Designing a minibinder against CDP-paratose 2-epimerase

How does a small helical protein hold on to a surface that is mostly greasy, yet also carries polar and charged groups? That was the problem at this site on bacterial CDP-paratose 2-epimerase, where methionines, aromatic rings and lysines lay along a helical stretch beside a loop containing prolines.

Our target had this sequence: MRFQKTSVVDFPIGAVSDFHRNPKILKELTPPLAPVYFHRIEPLNEGSIVEMTIWLGCFPVFWRAKYIEVQKLSGFSDIQEKGPFKLWKHVHRFHDLENGKTEIDDNIEAEFKPGLKGMPGRLIWMGLHMLFYFRHWKTRKMLARFYPNAGYAIQYETR

The starting minibinder, 63 residues long, was: MSAEELLKEFIKAAKAGDKEKAESLPEKIFEVLVESPEERKKFRAKGLIFLLAFKYFELMTRQ

Backbone model:
């Protein structure tokens, strides 16, 4: 099964990319509906690991994600090494639209585990639209606070 | 308004087919939950209900 969400934000690609590289943002982009405990958050590099437990009520779901296809500005992907899905690949793409705007695109391909082992994945999948609604909303809100529309990405990209 | 009151309004608007009102309510709920640790704790038992209401709204608005 596949999921896609696309948004345009009024921020340059350098700001969008840097925002997603900040490990503190992962916790902020998690909807405040189910508790998530992060055991490990490595910097965003090829092969880096994020480990977490998602609490669906009283039921813990462990998830280990691995970053692949990491680009300087245009995005990155994560795959599930261990977790509730049989297969999971999430592709993050950032497209420079010019004039200080960026298109953010989230694409997910996944497969459920068979039988009862697939139930946690089915519950998480049911929530993806709300998860990404929250993520895109929160991304805009935080970008507006951190980058109060002062100019172009060039200065931001030099850090 | 509390996050629980906003959720009740969201469910009501979604069931009535009031698309414009329903579209505005999830952001308001999230804003309350982000700003208030107390509201997050109280709302935790409502998370599944909110998820189902959001799913119903998405299905109804695709028609």
């Amino acid at each position: 099964m596949r999921f896609q969400k696309t948004s345009v934000v009024d921020f340059p690609i350098g700001a969008v990319s840097d925002f997603h590289r900040n490990p503190k943002i992962l916790k902020e982009l998690t909807p405040p509906l189910a508790p998530v405990y992060f055991h490990r958050i490595e910097p965003l590099n090829e092969g880096s690991i994020v480990e977490m437990t998602i609490w669906l009520g009283c039921f813990p779901v462990f998830w280990r994600a691995k970053y692949i296809e990491v680009q300087k500005l245009s995005g990155f992907s994560d795959i599930q090494e261990k977790g509730p899905f049989k297969l999971w690949k999430h592709v993050h793409r950032f497209h420079d639209l010019e004039n200080g705007k960026t298109e953010i695109d989230d694409n997910i391909e996944a497969e459920f585990k068979p039988g009862l082992k697939g139930m946690p994945g089915r519950l998480i999948w049911m929530g993806l639209h709300m998860l990404f609604y929250f993520r895109h909303w929160k991304t805009r809100k935080m970008l507006a606070r951190f980058y109060p529309n002062a100019g172009y990405a060039i200065q931001y990209e030099t850090r | 308004m509390s996050a629980e009151e906003l959720l009740k309004e969201f469910i009501k608007a979604a069931k009535a087919g009031d698309k414009e009102k329903a579209e505005s309510l999830p952001e308001k709920i999230f804003e309350v939950l982000v700003e208030s640790p107390e509201e997050r704790k109280k709302f935790r038992a409502k998370g599944l209900i909110f998820l189902l209401a959001f799913k119903y709204f998405e299905l109804m608005t695709r028609q």

Every structure here was predicted, and every verdict on binding was calculated from those models rather than measured. At the outset, binder helix 2 lay against target Tyr133 and Trp137, helix 3 met the target loop at Pro32 and Leu33, and helix 4 covered target Met126 and Met130. A script made each candidate by replacing binder residues in the best design so far, which I will call the baseline.

1. We began with Glu31Gln, Leu51Phe and Leu52Ile. Glu31 had touched target Trp137 and formed a salt bridge with Lys141, Leu51 had covered target Met126, Gly127 and Met130, and Leu52 had grazed Met126. The candidate ranked far worse and could not be placed reliably on the target. A lost charge pair or crowding by the new ring may have contributed.

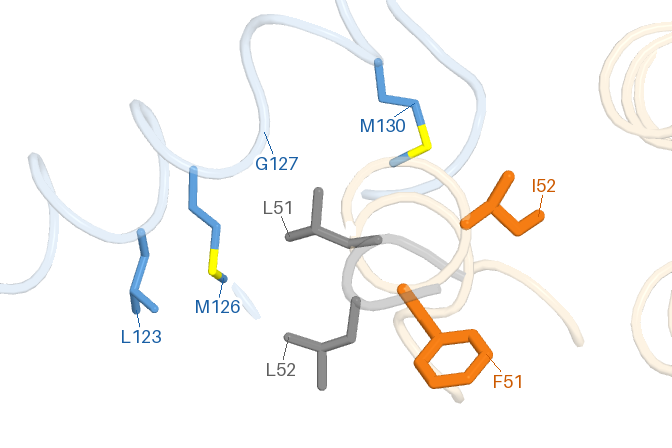
Leu51Phe and Leu52Ile are overlaid on the earlier pose near target Met126, Gly127 and Met130, with old side chains gray, new ones orange and target residues blue. These views use one predicted model apiece and draw its polar contacts as dashes; some don't hold up in repeat predictions, and the text doesn't count them.

2. Next came Arg40Ala, Leu52Ala and Phe54Met. Arg40 had rested on target Pro32, Leu52 had brushed Met126, and Phe54 had lain against target His129, Met130 and Tyr133. This one came out behind in the prediction. The binder shifted, bringing Ala52 onto target Met130 and Met54 onto Met126, while Ala40 scarcely reached Pro32. Binder Phe30, Phe43 and Phe50 also lost loop contacts, which probably outweighed the gains.

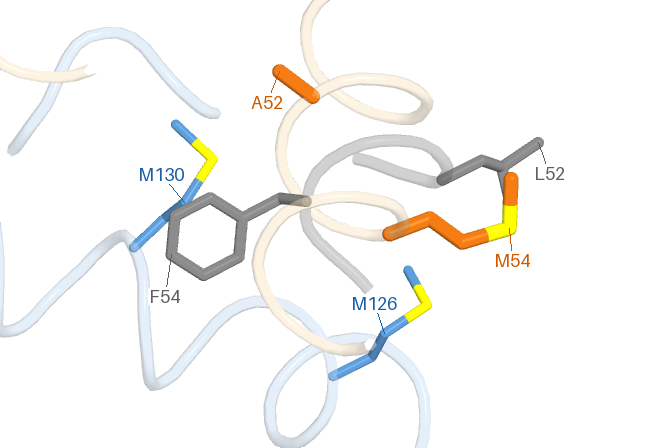
Phe54Met and Leu52Ala appear by target Met126 and Met130, with the old binder overlaid on the new pose.

3. Pro26Trp and Glu58Ser replaced a proline that sat against target Tyr133 and a glutamate that skimmed target His129. The ranking fell sharply, and no dependable binding arrangement emerged. Tryptophan may have been too large for the proline's place, although it was not tested alone.

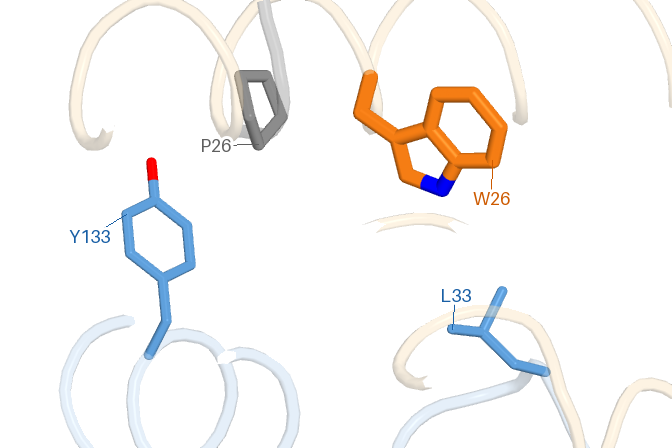
Pro26Trp is overlaid on the earlier pose beside target Leu33 and Tyr133.

4. Leu33Phe changed the binder's own Leu33, which touched target Pro32, and Leu51Gln changed the leucine over target Met126, Gly127 and Met130. The pair finished far behind, with its position on the target uncertain. A polar amide plausibly suited that greasy patch poorly, but the added ring could also have interfered.

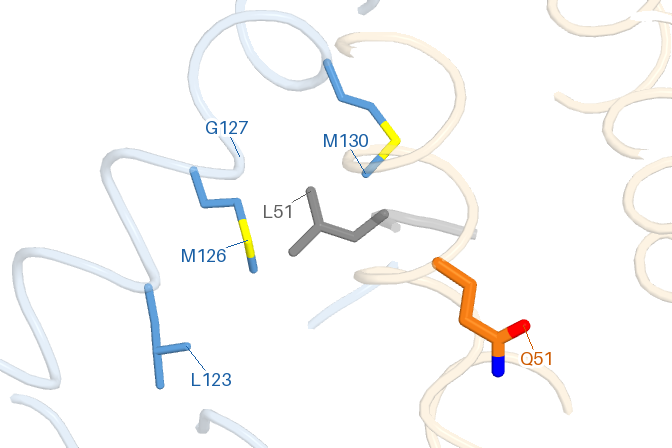
Leu51Gln is overlaid on the earlier pose near target Leu123, Met126, Gly127 and Met130.

5. Ala53Ile, on its own, enlarged a helix 4 residue that had no consistent target contact. It ranked far worse, and the prediction gave no trustworthy complex. Lost contacts could not explain this; perhaps a branched side chain did not fit there.

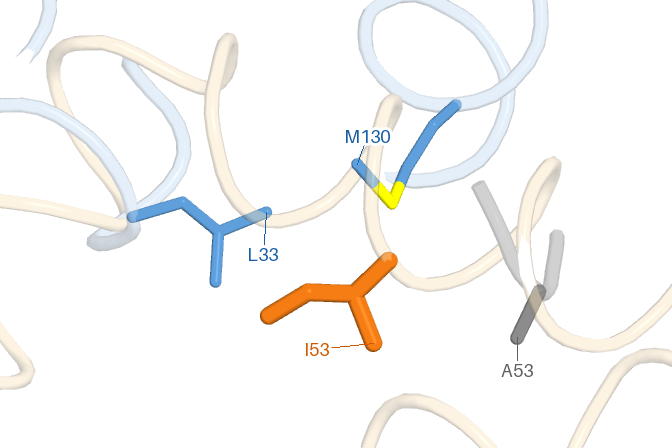
Ala53Ile is overlaid on the earlier pose near target Leu33 and Met130.

6. Glu23Thr, Glu31Phe and Phe54Tyr arrived together. Glu23 had grazed target Tyr133, Glu31 had engaged Trp137 and Lys141, and Phe54 had contacted target His129, Met130 and Tyr133. The candidate ranked better, and all three replacements entered the baseline. In a shifted pose, binder Thr23 and Glu27 made backbone hydrogen bonds to target Tyr133, Tyr54 lay on Met126, and Phe31 only brushed Trp137. The new hydrogen bonds may have repaid the lost salt bridge, but no single replacement could claim the gain.

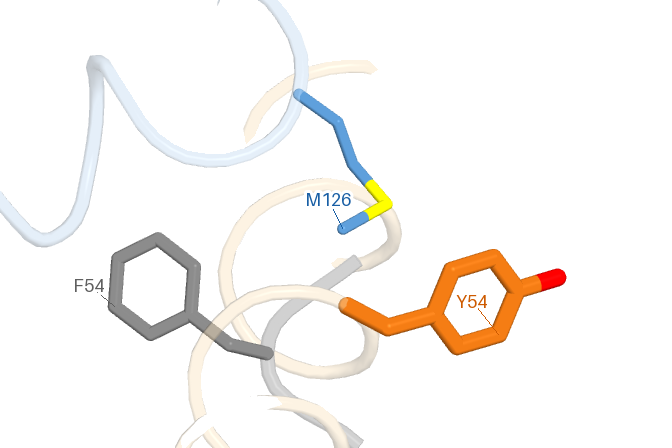
Phe54Tyr appears beside target Met126, with the old binder overlaid on the new pose.

7. From there came Pro26Thr, Arg44Leu and Leu52Ile. Pro26 now nestled against target Met130 and Tyr133, Arg44 hydrogen-bonded to the backbone of target Pro32, and Leu52 touched Met130. The result was far worse, with no convincing placement. Leucine's side chain could not supply arginine's hydrogen bond, which was one possible cause among several.

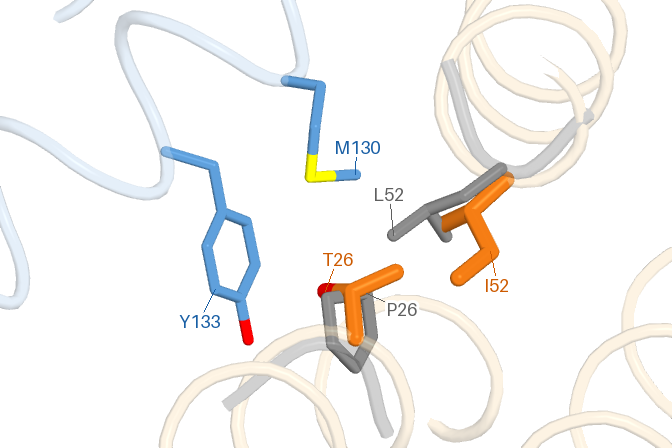
Pro26Thr and Leu52Ile are overlaid on the earlier pose by target Met130 and Tyr133.

8. Pro26Val altered that same proline, and Phe57Trp enlarged a ring lying against target Met126 and His129. This candidate ranked worse. Val26 hardly reached target Tyr133, Trp57 kept only Met126, and the backbone hydrogen bonds to Tyr133 disappeared. Proline's compact ring may have helped seat helix 2, though the tryptophan clouded that reading.

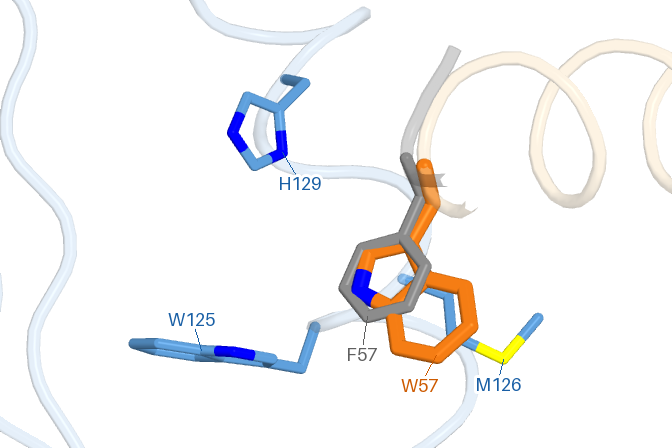
Phe57Trp is shown with target Trp125, Met126 and His129.

9. Glu27Asp was paired with Tyr56Thr. Besides its backbone hydrogen bond, Glu27 had leaned on target Tyr133 and Trp137, while Tyr56 had spanned target His129, Met130 and Tyr133. The prediction put the pair far behind and left the binding geometry unresolved. Both replacements shortened side chains, so they may have fallen short of those surfaces.

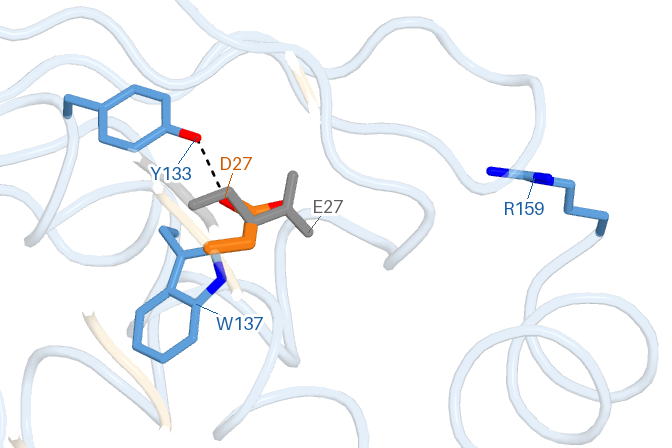
Glu27Asp is shown with target Tyr133, Trp137 and Arg159.

10. Pro26Ile and Arg44His revisited the proline on target Met130 and Tyr133 and the arginine bonded to target Pro32. Together they ranked far worse. His44 preserved the bond to the loop, but Ile26 contacted only Tyr133, and binder Thr23 and Glu27 lost their backbone hydrogen bonds to it. As with valine, this suggested that helix 2 sat less well without its proline.

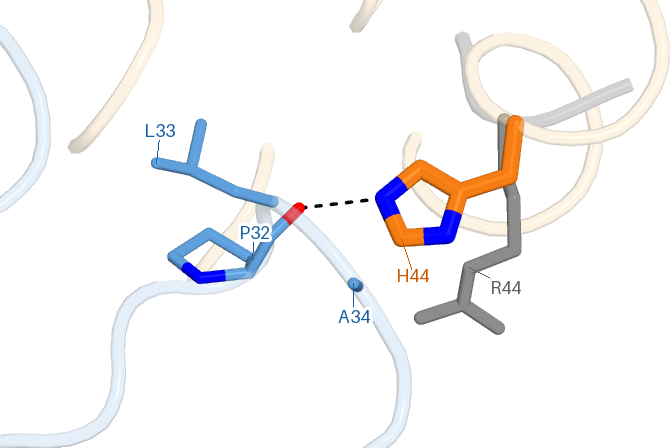
Arg44His is shown beside target Pro32, Leu33 and Ala34.

11. Glu27Gln removed the charge from the residue on target Tyr133 and Trp137, and Tyr54Trp expanded the ring on target Met126. The candidate trailed by a wide margin, without a credible docked arrangement. Either the charge or the ring size might have mattered; the pairing left that open.

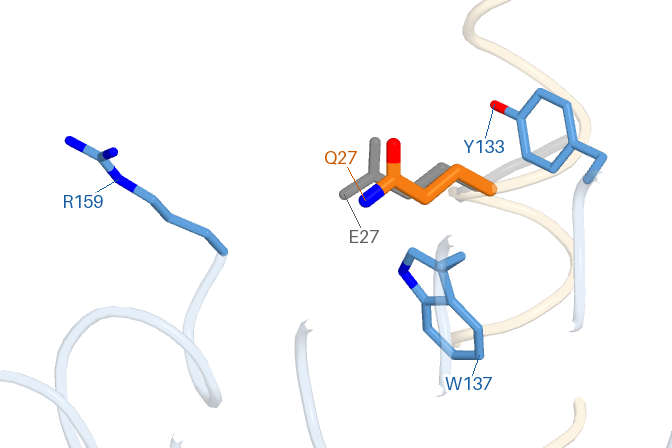
Glu27Gln is overlaid on the earlier pose near target Tyr133, Trp137 and Arg159.

12. Ala45Lys put a long, positive side chain at a helix 3 position with no lasting target contact. It came out far behind, and the binder's location became uncertain. The contacts offered no explanation.

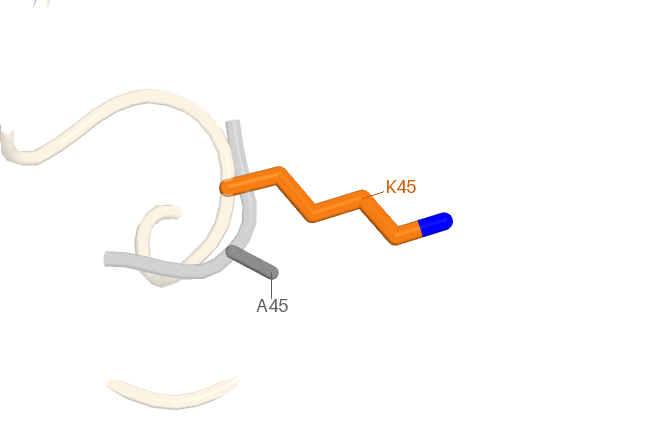
Ala45Lys is overlaid on the earlier pose, with no target residue close enough to draw.

13. Met60Arg replaced a helix 4 methionine resting against target His129. The ranking was worse. Arg60 still touched His129, yet binder Pro26 lost target Met130, and Glu27 lost both its packing and its hydrogen bond with Tyr133. The charged residue apparently unsettled contacts on another helix.

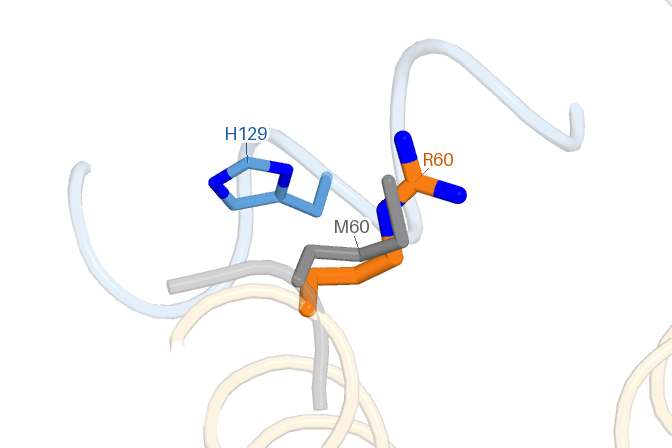
Met60Arg is shown next to target His129.

14. Phe43Gly removed a helix 3 ring that made only glancing contact with target Leu33. This ranked far worse, and no reliable complex was predicted. So light a contact hardly accounted for that. More likely the ring supported the binder's own fold, or flexible glycine weakened the helix.

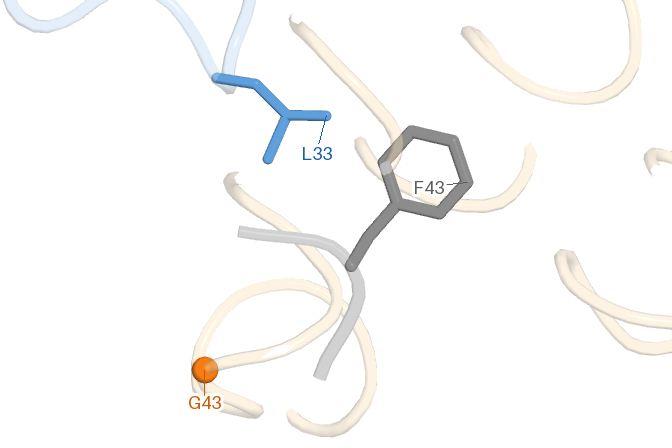
Phe43Gly is overlaid on the earlier pose beside target Leu33.

15. Phe43Gln, Arg44Glu and Ala53Leu changed that ring, the arginine bonded to target Pro32, and an alanine just reaching target Met126, Gly127 and Met130. The trio landed far behind, with no assured placement. Any of them could have been responsible, though the result echoed the isolated losses from removing Phe43 and enlarging Ala53.

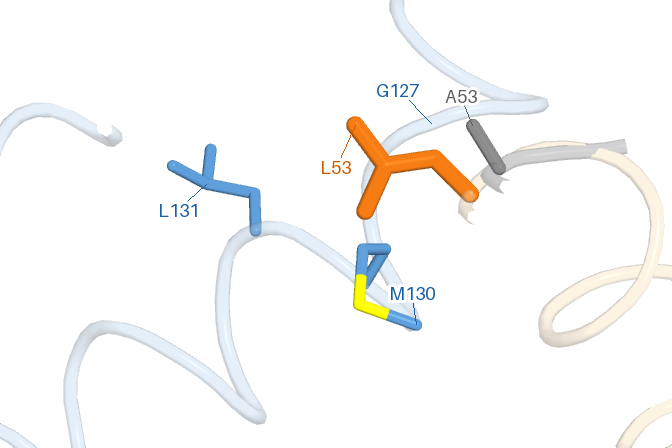
Ala53Leu is overlaid on the earlier pose near target Gly127, Met130 and Leu131.

16. Ile49Tyr and Phe57His both fell in helix 4, where Ile49 had touched target Leu33 and Phe57 had met target Met126 and His129. The pair came out ahead and became the baseline. Tyr49 reached across target Pro31, Leu33, Ala34 and Met130, while His57 stayed on Met126. Binder Phe50 gained target Pro35, although Arg40 left Pro32. Broader coverage of the loop plausibly helped, but the histidine's share was unknown.

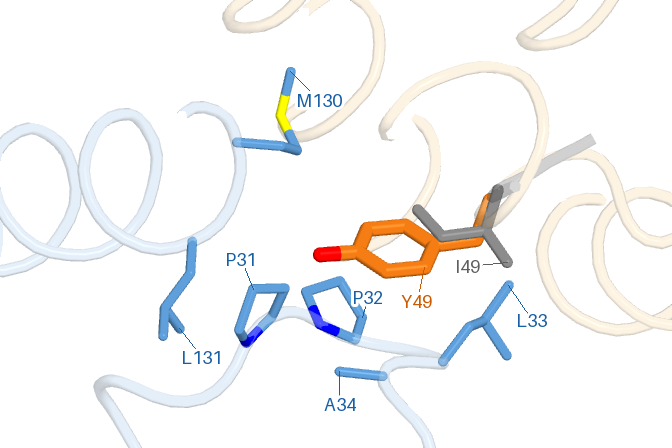
Ile49Tyr is shown with target Pro31, Pro32, Leu33, Ala34 and Met130.

17. Val34Glu exchanged a helix 2 valine, in faint contact with target Pro32, for an acid. It ranked better and was carried forward. Glu34 lay against target Trp137 and formed salt bridges with Lys138 and Lys141. Loop contacts rearranged too: binder Arg44 regained its bond to target Pro32, and Tyr49 traded Pro31 for Pro32. Glutamate probably suited this spot because its methylenes could cover the ring while its carboxylate reached the lysines.

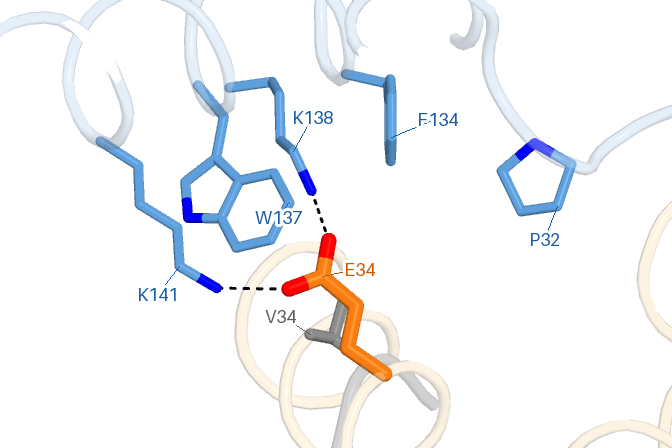
Val34Glu is shown with target Pro32, Phe134, Trp137, Lys138 and Lys141.

18. Glu34Asn, Tyr54Leu and Tyr56Met replaced that salt-bridging glutamate, the tyrosine on target Met126, and the tyrosine across target His129, Met130 and Tyr133. The candidate ranked far worse. Leu54 and Met56 kept the same partners, and Asn34 still touched target Trp137, but a hydrogen bond to Lys138 replaced the salt bridges. Binder Pro26, Glu27 and Phe30 also lost contacts. The missing charge likely hurt, and losing the rings may have too.

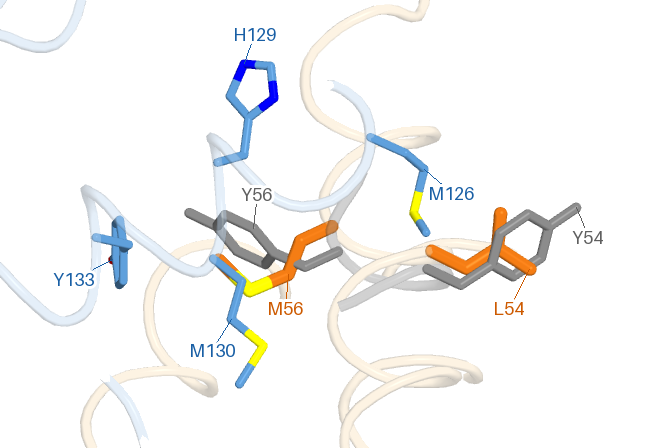
Tyr56Met and Tyr54Leu are shown with target Met126, His129, Met130 and Tyr133.

The best design overall was therefore candidate 17, which carried Glu23Thr, Glu31Phe, Val34Glu, Ile49Tyr, Phe54Tyr and Phe57His. It ranked far better than the start, and its interface was predicted with confidence.

Its sequence was: MSAEELLKEFIKAAKAGDKEKATSLPEKIFFVLEESPEERKKFRAKGLYFLLAYKYHELMTRQ

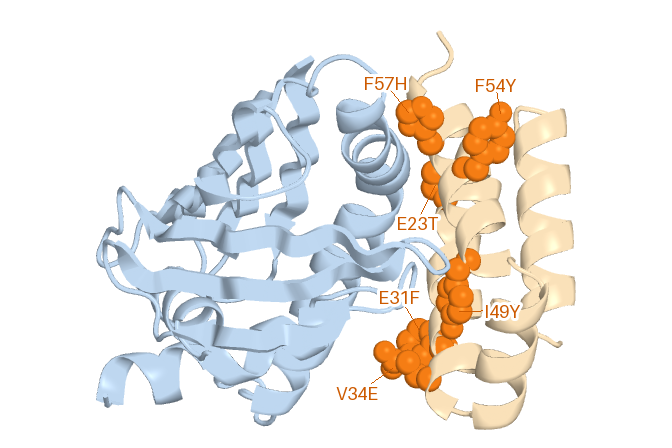
The whole final complex is shown with the target pale blue, the binder pale orange and the side chains that differ from the start as orange spheres.

So what did this target want? On binder helix 2, the predictions favored compact Pro26 against target Met130 and Tyr133, flanked by Thr23 and Glu27 with their backbone hydrogen bonds to Tyr133. Aromatic Phe30, never varied, linked target Pro32, Met130, Phe134 and Trp137. An acid at binder position 34, reaching target Lys138 and Lys141, was the only gain traced to a single replacement.

At the target loop, the favored design used Arg44 as a hydrogen-bond donor and Tyr49 as a broad ring. Along helix 4, binder Phe50, Tyr54 and His57 surrounded target Met126, with the histidine also bonding to its backbone. Nonpolar Leu52 and Met60 covered target Met130 and His129 respectively, and binder Tyr56 spanned both and reached Tyr133.

The predictions disfavored bulk at binder position 53, lysine at 45, glycine at 43 and arginine at 60. Candidates that replaced Pro26, Glu27 or Tyr56 also fell behind, though always with other changes present. Overall, the models favored close hydrophobic and aromatic packing, a negative charge beside the target's lysines, and caution even with residues that scarcely met the target.